The target is VapC, a bacterial ribonuclease. Its binding site is a largely hydrophobic helical surface, bordered by loops and a few charged side chains.

Target sequence: MIVLDTNVLSEIMRANPDENVLTWLDSQYVHDLHITSITVSELLYGVARLAHGKRKTALRGAIESMLDGELAGKVLAFDETAARCYAILVAQREAQGRPISSAVAQIAAICHSRDAVLATRNGKDFEATGVAVIDPWTAA

Starting nanobody (VHH): QLQLVESGGGLVQAGGSMRLSCAASGTGYVFYFGWHRQAPGKQRELVAKINPGGTYYDDSVKGRFTISRDNTKNTVYLQMNSLKVEDTAVYYCAAIEGILTRERYWGQGTQVTVSS

The predicted pose of the binder on its target:
């Protein structure tokens, strides 16, 4: 189980995505790919903020098609099990003097509760969370 | 499965213009269109691509070629201006169905010949 962070999906949707990211993505089994409900909110919020026009319409269509097709049944919720992981994780980070933002902690807790590997560019944000991290920009 | 049909190729004098078209048929969402070209004895190379994030051009065609798409016709275009003899190649349309799956489809190709 691999969870894609928002920055990975944003890269794939750019006009000219990083070749290392594309090569890494093409080496994955699409059935193993998941996202969190946090990432859904971030992607759709990013589109909602765009000015009306062809770009907003195209990005919304692409994201909705992905959610309804390729990621159908692959969106991981922040459920009770993740919430229990979240409480421990946040408390441990605060005790270490290394506070963690709510969004990052929720993603980490979801990944930890599902024994998932997180694909992200921001691996530093997830240090000491117990979550295995892959950086697609450097994994090739 | 997507099928791609290119049209608009032919013979043109150097400095001239030509427009290529590629129509996609199928039921999938086309995330990406691209134009590639292959000169005799050379590898197929990317010329231009378009997705919801924008457009990208190879440096050899930047400023001379323009890619665009019409989503209502599921068609991609390549407007080629200021054509050079070195632009002579078979031009192939490419499409990618899906963001994550990234299944790639190719057209049959259309010949573009630029004479001096």
């Amino acid at each position: 189980m691999i969870v894609l962070d928002t920055n990975v999906l944003s890269e794939i949707m750019r006009a000219n995505p990083d070749e290392n990211v594309l090569t890494w993505l093409d080496s994955q089994y699409v059935h193993d790919l998941h996202i969190t409900s946090i990432t859904v909110s971030e992607l759709l919020y990013g589109v909602a903020r765009l000015a009306h026009g062809k770009r907003k319409t195209a990005l919304r269509g692409a994201i909705e098609s992905m959610l309804d097709g390729e990621l159908a049944g692959k969106v991981l919720a922040f459920d009770e099990t993740a919430a229990r992981c979240y409480a421990i994780l946040v408390a441990q980070r605060e005790a270490q003097g290394r506070p963690i933002s709510s969004a990052v902690a929720q993603i980490a807790a979801i990944c930890h509760s599902r024994d998932a590997v997180l694909a992200t560019r921001n691996g530093k944000d997830f240090e000491a969370t117990g979550v295995a991290v892959i950086d697609p920009w450097t994994a090739a | 499965q997507l099928q791609l049909v290119e049209s608009g190729g032919g013979l043109v004098q150097a400095g001239g213009s030509m427009r290529l078209s590629c129509a996609a048929s199928g039921t999938g969402y086309v995330f990406y269109f691209g134009w590639h070209r292959q000169a005799p004895g050379k590898q197929r190379e990317l010329v231009a691509k378009i997705n919801p994030g924008g457009t990208y051009y190879d440096d050899s065609v930047k400023g001379r070629f323009t890619i665009s798409r019409d989503n209502t016709k599921n068609t991609v275009y390549l407007q080629m201006n200021s054509l050079k003899v070195e632009d002579t190649a078979v031009y192939y349309c490419a499409a990618i169905e899906g963001i994550l799956t990234r299944e790639r489809y190719w057209g049959q190709g259309t010949q573009v010949t630029v004479s001096s």

Numbering is sequential along each chain, not by an antibody scheme, and all substitutions are in the binder. Initially, CDR1 lies against target M13, A62 and S65, while CDR2 meets the target's M13–N16 stretch, A58 and L59. CDR3 covers a leucine-rich patch flanked by target D26 and E70. All structures and outcomes here are computed predictions, untested by experiment.

## Variant 1

What do F31->Y in CDR1 and L100->N and T101->P in CDR3 do to the starting design?

Prediction: The combination is predicted to be strongly deleterious and is dropped. No reliable pose emerges, leaving only the old contacts as clues. F31 lay against target M13 and A62, L100 nestled among target L25, L33 and L71, and both L100 and T101 hydrogen-bonded to target E70. Polar asparagine may suit that patch poorly, and proline may distort the backbone.

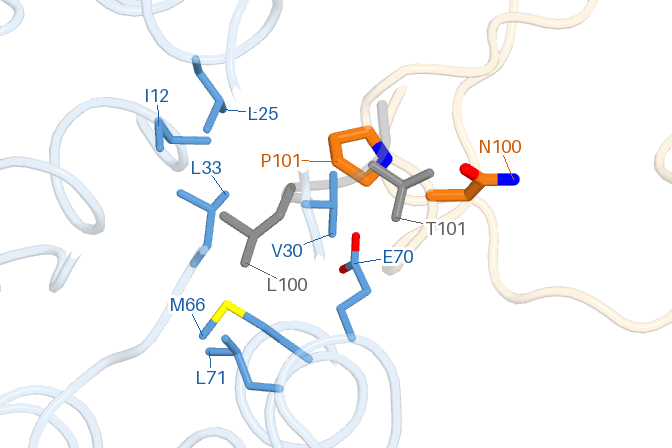
L100->N and T101->P are overlaid on the earlier pose near target L25, L33, E70 and L71, with old side chains gray, new ones orange and target residues blue. Throughout, dashed lines are the polar contacts of just the one model drawn; the text counts only contacts that most of the models share.

## Variant 2

What if F31->Y is paired with T55->A in CDR2?

Prediction: This pair is predicted to be beneficial and becomes the best design so far. Y31 keeps the ring's packing on target M13 and A62 and adds a hydrogen bond to the M13 backbone, while binder G53 loses its own. Position 55 only grazes target A15, before and after. The new bond may help, but neither substitution is tested alone.

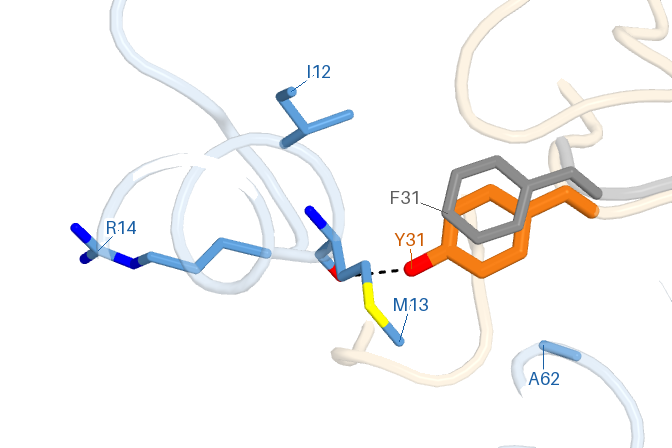
F31->Y is shown beside target I12, M13, R14 and A62.

## Variant 3

How does L100->R in CDR3 fare?

Prediction: It is predicted to be strongly deleterious, so variant 2 stands. Leucine packed against target L33, M66, E70 and L71, whereas the arginine variant cannot be placed with confidence. Despite nearby E70, burying a charge in this mostly nonpolar patch is probably costly.

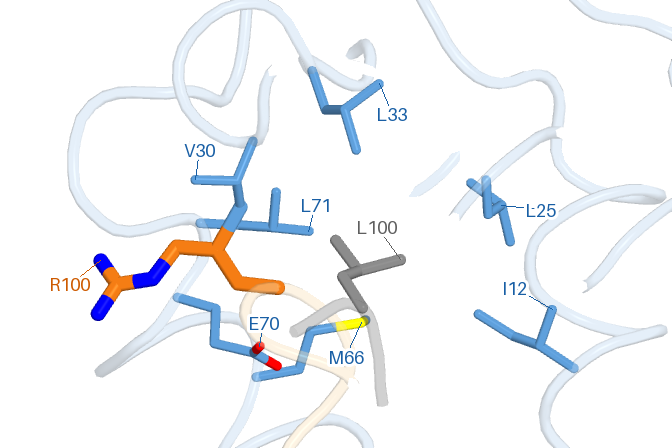
L100->R appears among target L33, M66, E70 and L71.

## Variant 4

What follows from Y31->R in CDR1 with P52->S in CDR2?

Prediction: Together they are predicted to be strongly deleterious, and neither is kept. Y31 rested on target M13 and A62, and P52 on target A58, L59 and A62. The new pose is uncertain, but both replacements are polar and plausibly match these nonpolar partners poorly.

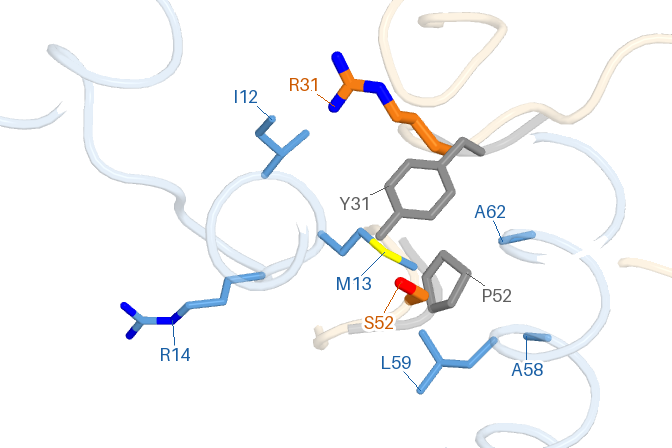
Y31->R and P52->S are shown with target M13, A58, L59 and A62.

## Variant 5

How do Y31->D in CDR1 and I99->L and R102->N in CDR3 compare with variant 2?

Prediction: The set is predicted to be strongly deleterious and is discarded. D31 replaces aromatic packing with a negative charge near target E70, suggesting repulsion. L99 keeps the backbone bond to E70 but loses isoleucine's packing on target M13, A62 and M66. N102 hydrogen-bonds to target D26, giving up arginine's salt bridge there and its contact with target L22 and L25. Any of these could contribute.

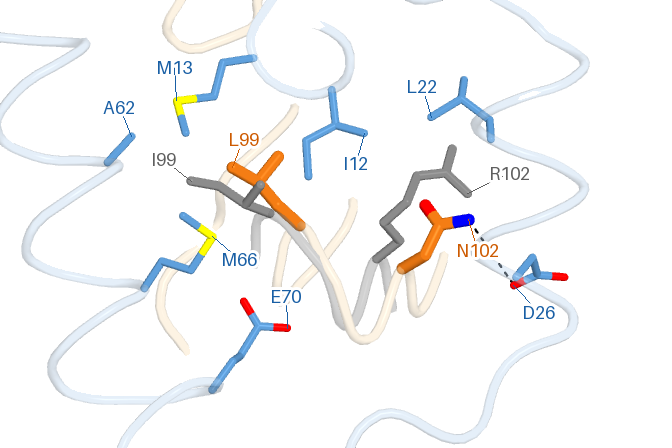
I99->L and R102->N are drawn with target M13, L22, D26, A62, M66 and E70.

## Variant 6

What is the effect of G98->A and R102->T, both in CDR3?

Prediction: The effect is predicted to be deleterious, leaving variant 2 in place. A98 packs against target E70, which glycine only brushed. T102 still touches target L25 and hydrogen-bonds to target D26, but forfeits the salt bridge and the reach to target L22. Binder Y31 also loses its hold on target M13. These losses may outweigh the added packing.

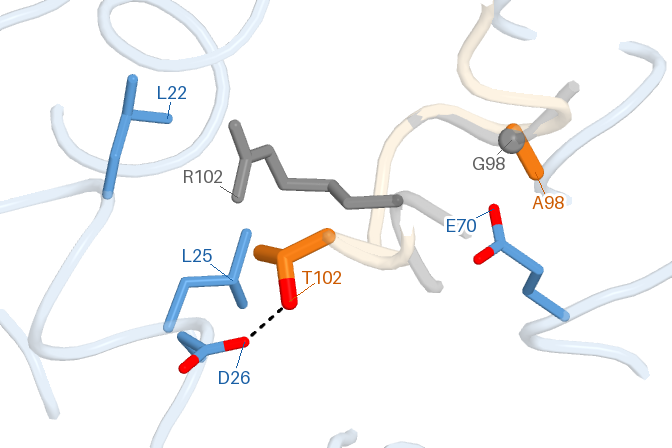
G98->A and R102->T appear beside target L22, L25, D26 and E70.

## Variant 7

What happens with N51->F in CDR2 and G98->K in CDR3?

Prediction: This variant is predicted to be strongly deleterious and is set aside. F51 rests on target A15 but cannot reproduce asparagine's hydrogen bond to the target R14 backbone. K98 gains packing on target E70, while binder K49 and Y56 stop packing against target N16. A poorer fit along this target loop is one possible cause.

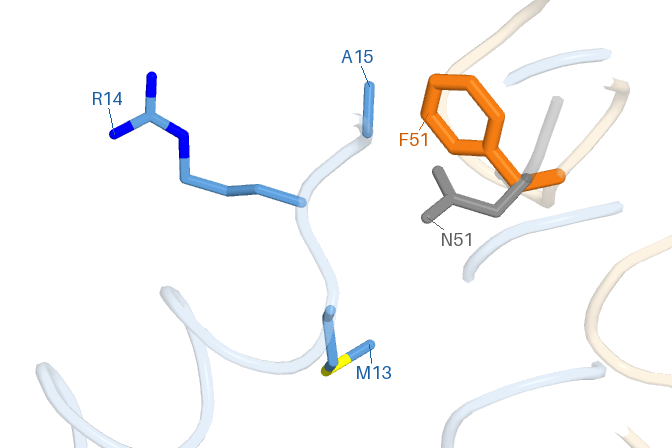
N51->F is shown against target M13, R14 and A15.

## Variant 8

Within CDR2, what do N51->D and G53->K do?

Prediction: They are predicted to be strongly deleterious and are not retained. N51 bonded to the target R14 backbone, and G53 skimmed target M13, A15, R55 and L59, but the variant has no dependable pose. Aspartate lacks asparagine's side-chain hydrogen-bond donor, and lysine might be repelled by target R55, though either explanation is conjecture.

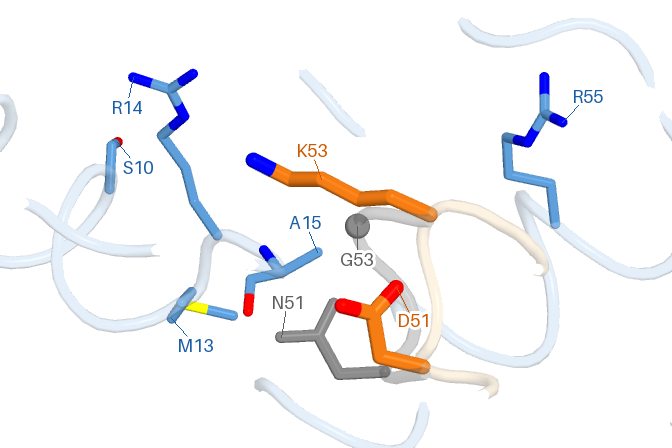
N51->D and G53->K are drawn near target M13, R14, A15 and R55.

## Variant 9

Where do Y29->F in CDR1 and R102->L in CDR3 leave the design?

Prediction: The pair is predicted to be neutral, so variant 2 remains the best design so far. F29 stays on target A62 but loses target S65. L102 cannot form the salt bridge, yet packs against target L22, L25 and D26. Nonpolar coverage here may therefore matter more than charge.

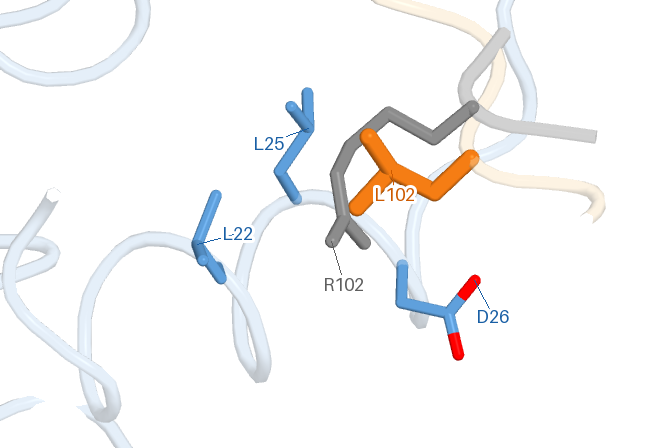
R102->L is shown with target L22, L25 and D26.

## Variant 10

What does Y32->E in CDR1 do by itself?

Prediction: The substitution is predicted to be beneficial and is carried forward. Tyrosine had no consistent target contact, glutamate merely brushes target A15, and binder Y31 loses its hydrogen bond to target M13. The contacts do not explain the gain.

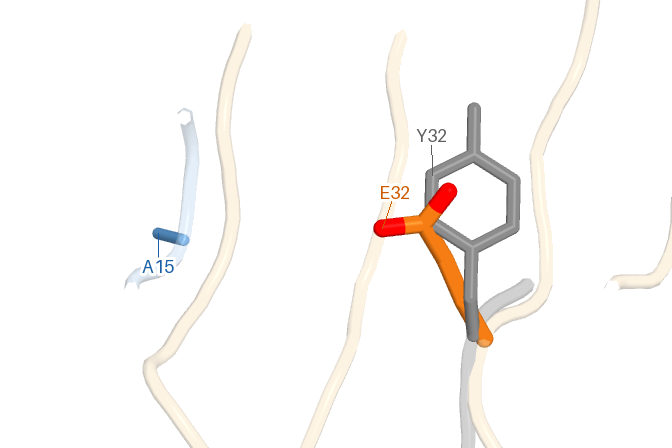
Y32->E appears next to target A15.

## Variant 11

How does the design respond to K49->Q and G53->Y in CDR2?

Prediction: The change is predicted to be neutral, and variant 10 stays. Q49 trades lysine's packing and hydrogen bond with target N16 for a bond to the target A15 backbone. Y53 adds packing on target M13 and L59, but binder R102 loses its salt bridge and binder L100 its contact with target M66. Gains and losses may roughly cancel.

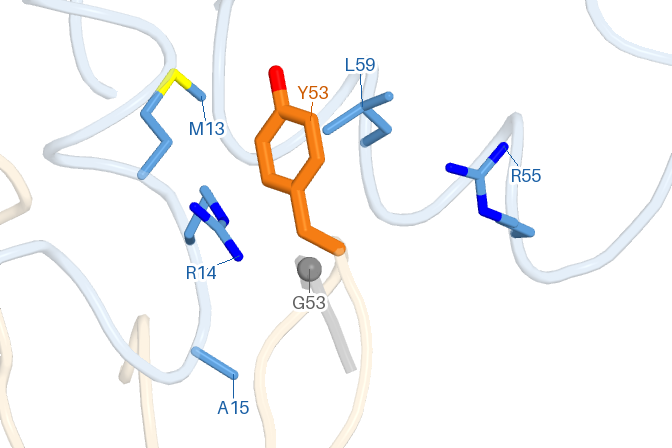
G53->Y is drawn with target M13, R14, A15, R55 and L59.

## Variant 12

What results from P52->V in CDR2 with L100->N in CDR3?

Prediction: These substitutions are predicted to be strongly deleterious and are dropped. P52 lay on target A58 and L59, and L100 on target L33, M66, E70 and L71, but no trustworthy pose shows their replacements. Each variant with a polar residue at 100 fares similarly, which points to the lost leucine, although valine may contribute.

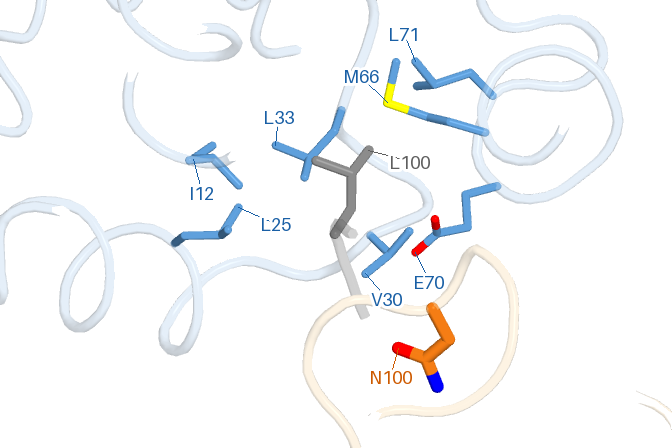
L100->N is overlaid on the earlier pose among target L33, M66, E70 and L71.

## Variant 13

How does G53->W in CDR2 compare with variant 10?

Prediction: Tryptophan is predicted to be deleterious, so glycine stays. Where glycine made only glancing contact, W53 packs on target M13 and L59 and forms a backbone hydrogen bond to target R55. However, binder K49 shifts its bond from target N16 to A15, and CDR3 loses packing on target A62 and L33. Accommodating the large ring may compromise the fit elsewhere.

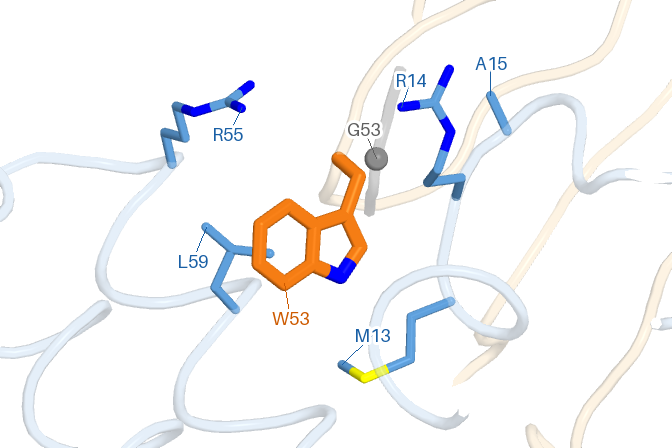
G53->W is shown beside target M13, R14, A15, R55 and L59.

## Variant 14

What comes of R102->K in CDR3?

Prediction: The exchange is predicted to be deleterious and is not kept. Lysine still packs on target L25 and D26, but loses the salt bridge and the contact with target L22. Neighboring binder L100 and T101 also lose some packing. Positive charge alone seems insufficient, and reaching target L22, as arginine and leucine do, may matter.

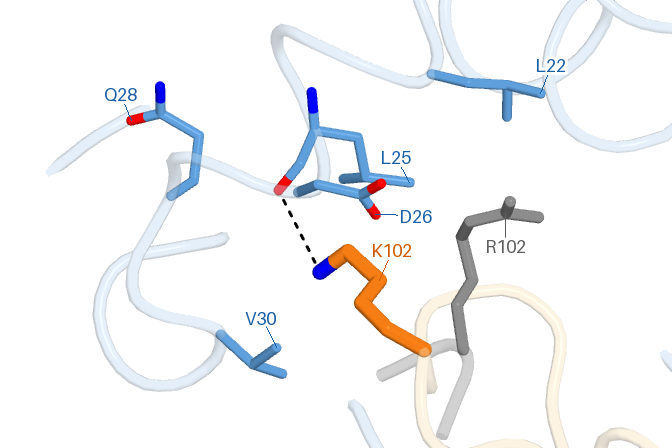
R102->K appears with target L22, L25, D26 and V30.

## Variant 15

What do Y31->F and F33->M in CDR1 do alongside E97->V in CDR3?

Prediction: The combination is predicted to be beneficial and replaces variant 10. Y31 was packing on target A62, whereas F31 lies against the nonpolar side chain of target M13. Binder positions 33 and 97 have no lasting target contact before or after. The ring's shift may help, as may changes within the nanobody, but their shares cannot be separated.

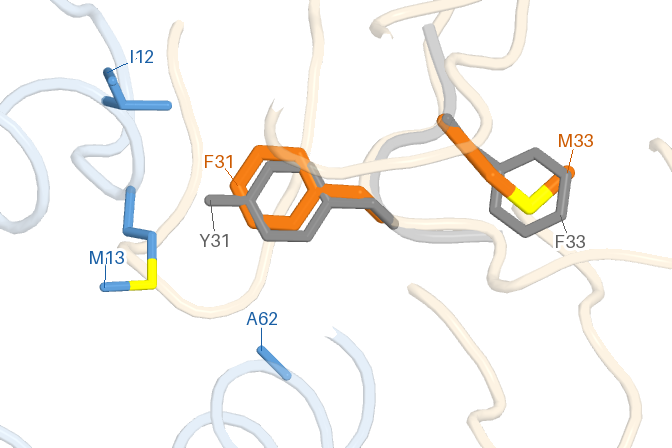
Y31->F and F33->M are shown with target I12, M13 and A62.

## What the target asks of a binder

Variant 15 is the best overall and is predicted to be far better than the start. It carries Y32->E, F33->M, T55->A and E97->V, with position 31 back at phenylalanine. None of these substitutions makes substantial target contact, so direct contacts leave the improvement largely unexplained.

Final sequence: QLQLVESGGGLVQAGGSMRLSCAASGTGYVFEMGWHRQAPGKQRELVAKINPGGAYYDDSVKGRFTISRDNTKNTVYLQMNSLKVEDTAVYYCAAIVGILTRERYWGQGTQVTVSS

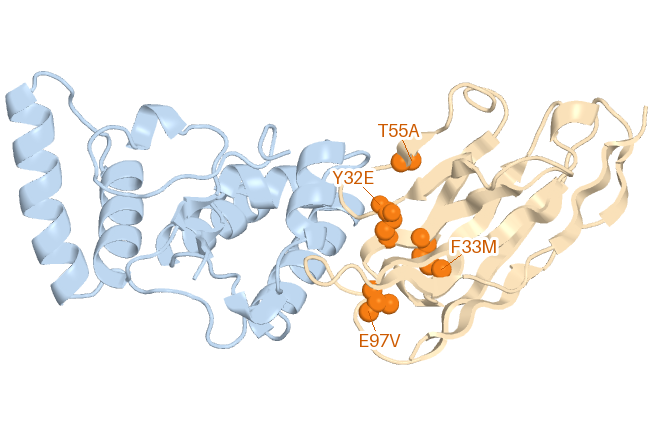
The final complex shows the target in pale blue and the binder in pale orange, with side chains that differ from the start as orange spheres.

The predictions favor a hydrophobic center in CDR3, with I99 on target M13, A62 and M66, and L100 on target L33, M66 and L71. The backbone of binder residues 99–101 and the T101 side chain hydrogen-bond to target E70. At binder position 102, they favor a side chain reaching target L22 and L25: arginine also pairs with target D26, while leucine appears tolerated.

Around this center, they favor aromatic rings at binder positions 29 and 31, proline at 52 against target A58 and L59, and asparagine at 51 for the target R14 backbone. Binder K49 and Y56 cover target N16, and glycine suffices at 53.

Single substitutions argue against arginine at 100, lysine at 102 and tryptophan at 53. Less directly, combined substitutions argue against charge at 31, asparagine at 100, proline at 101, and replacing binder N51, P52 or G98. Added contact at one position does not ensure a better predicted design, especially when contacts elsewhere are lost.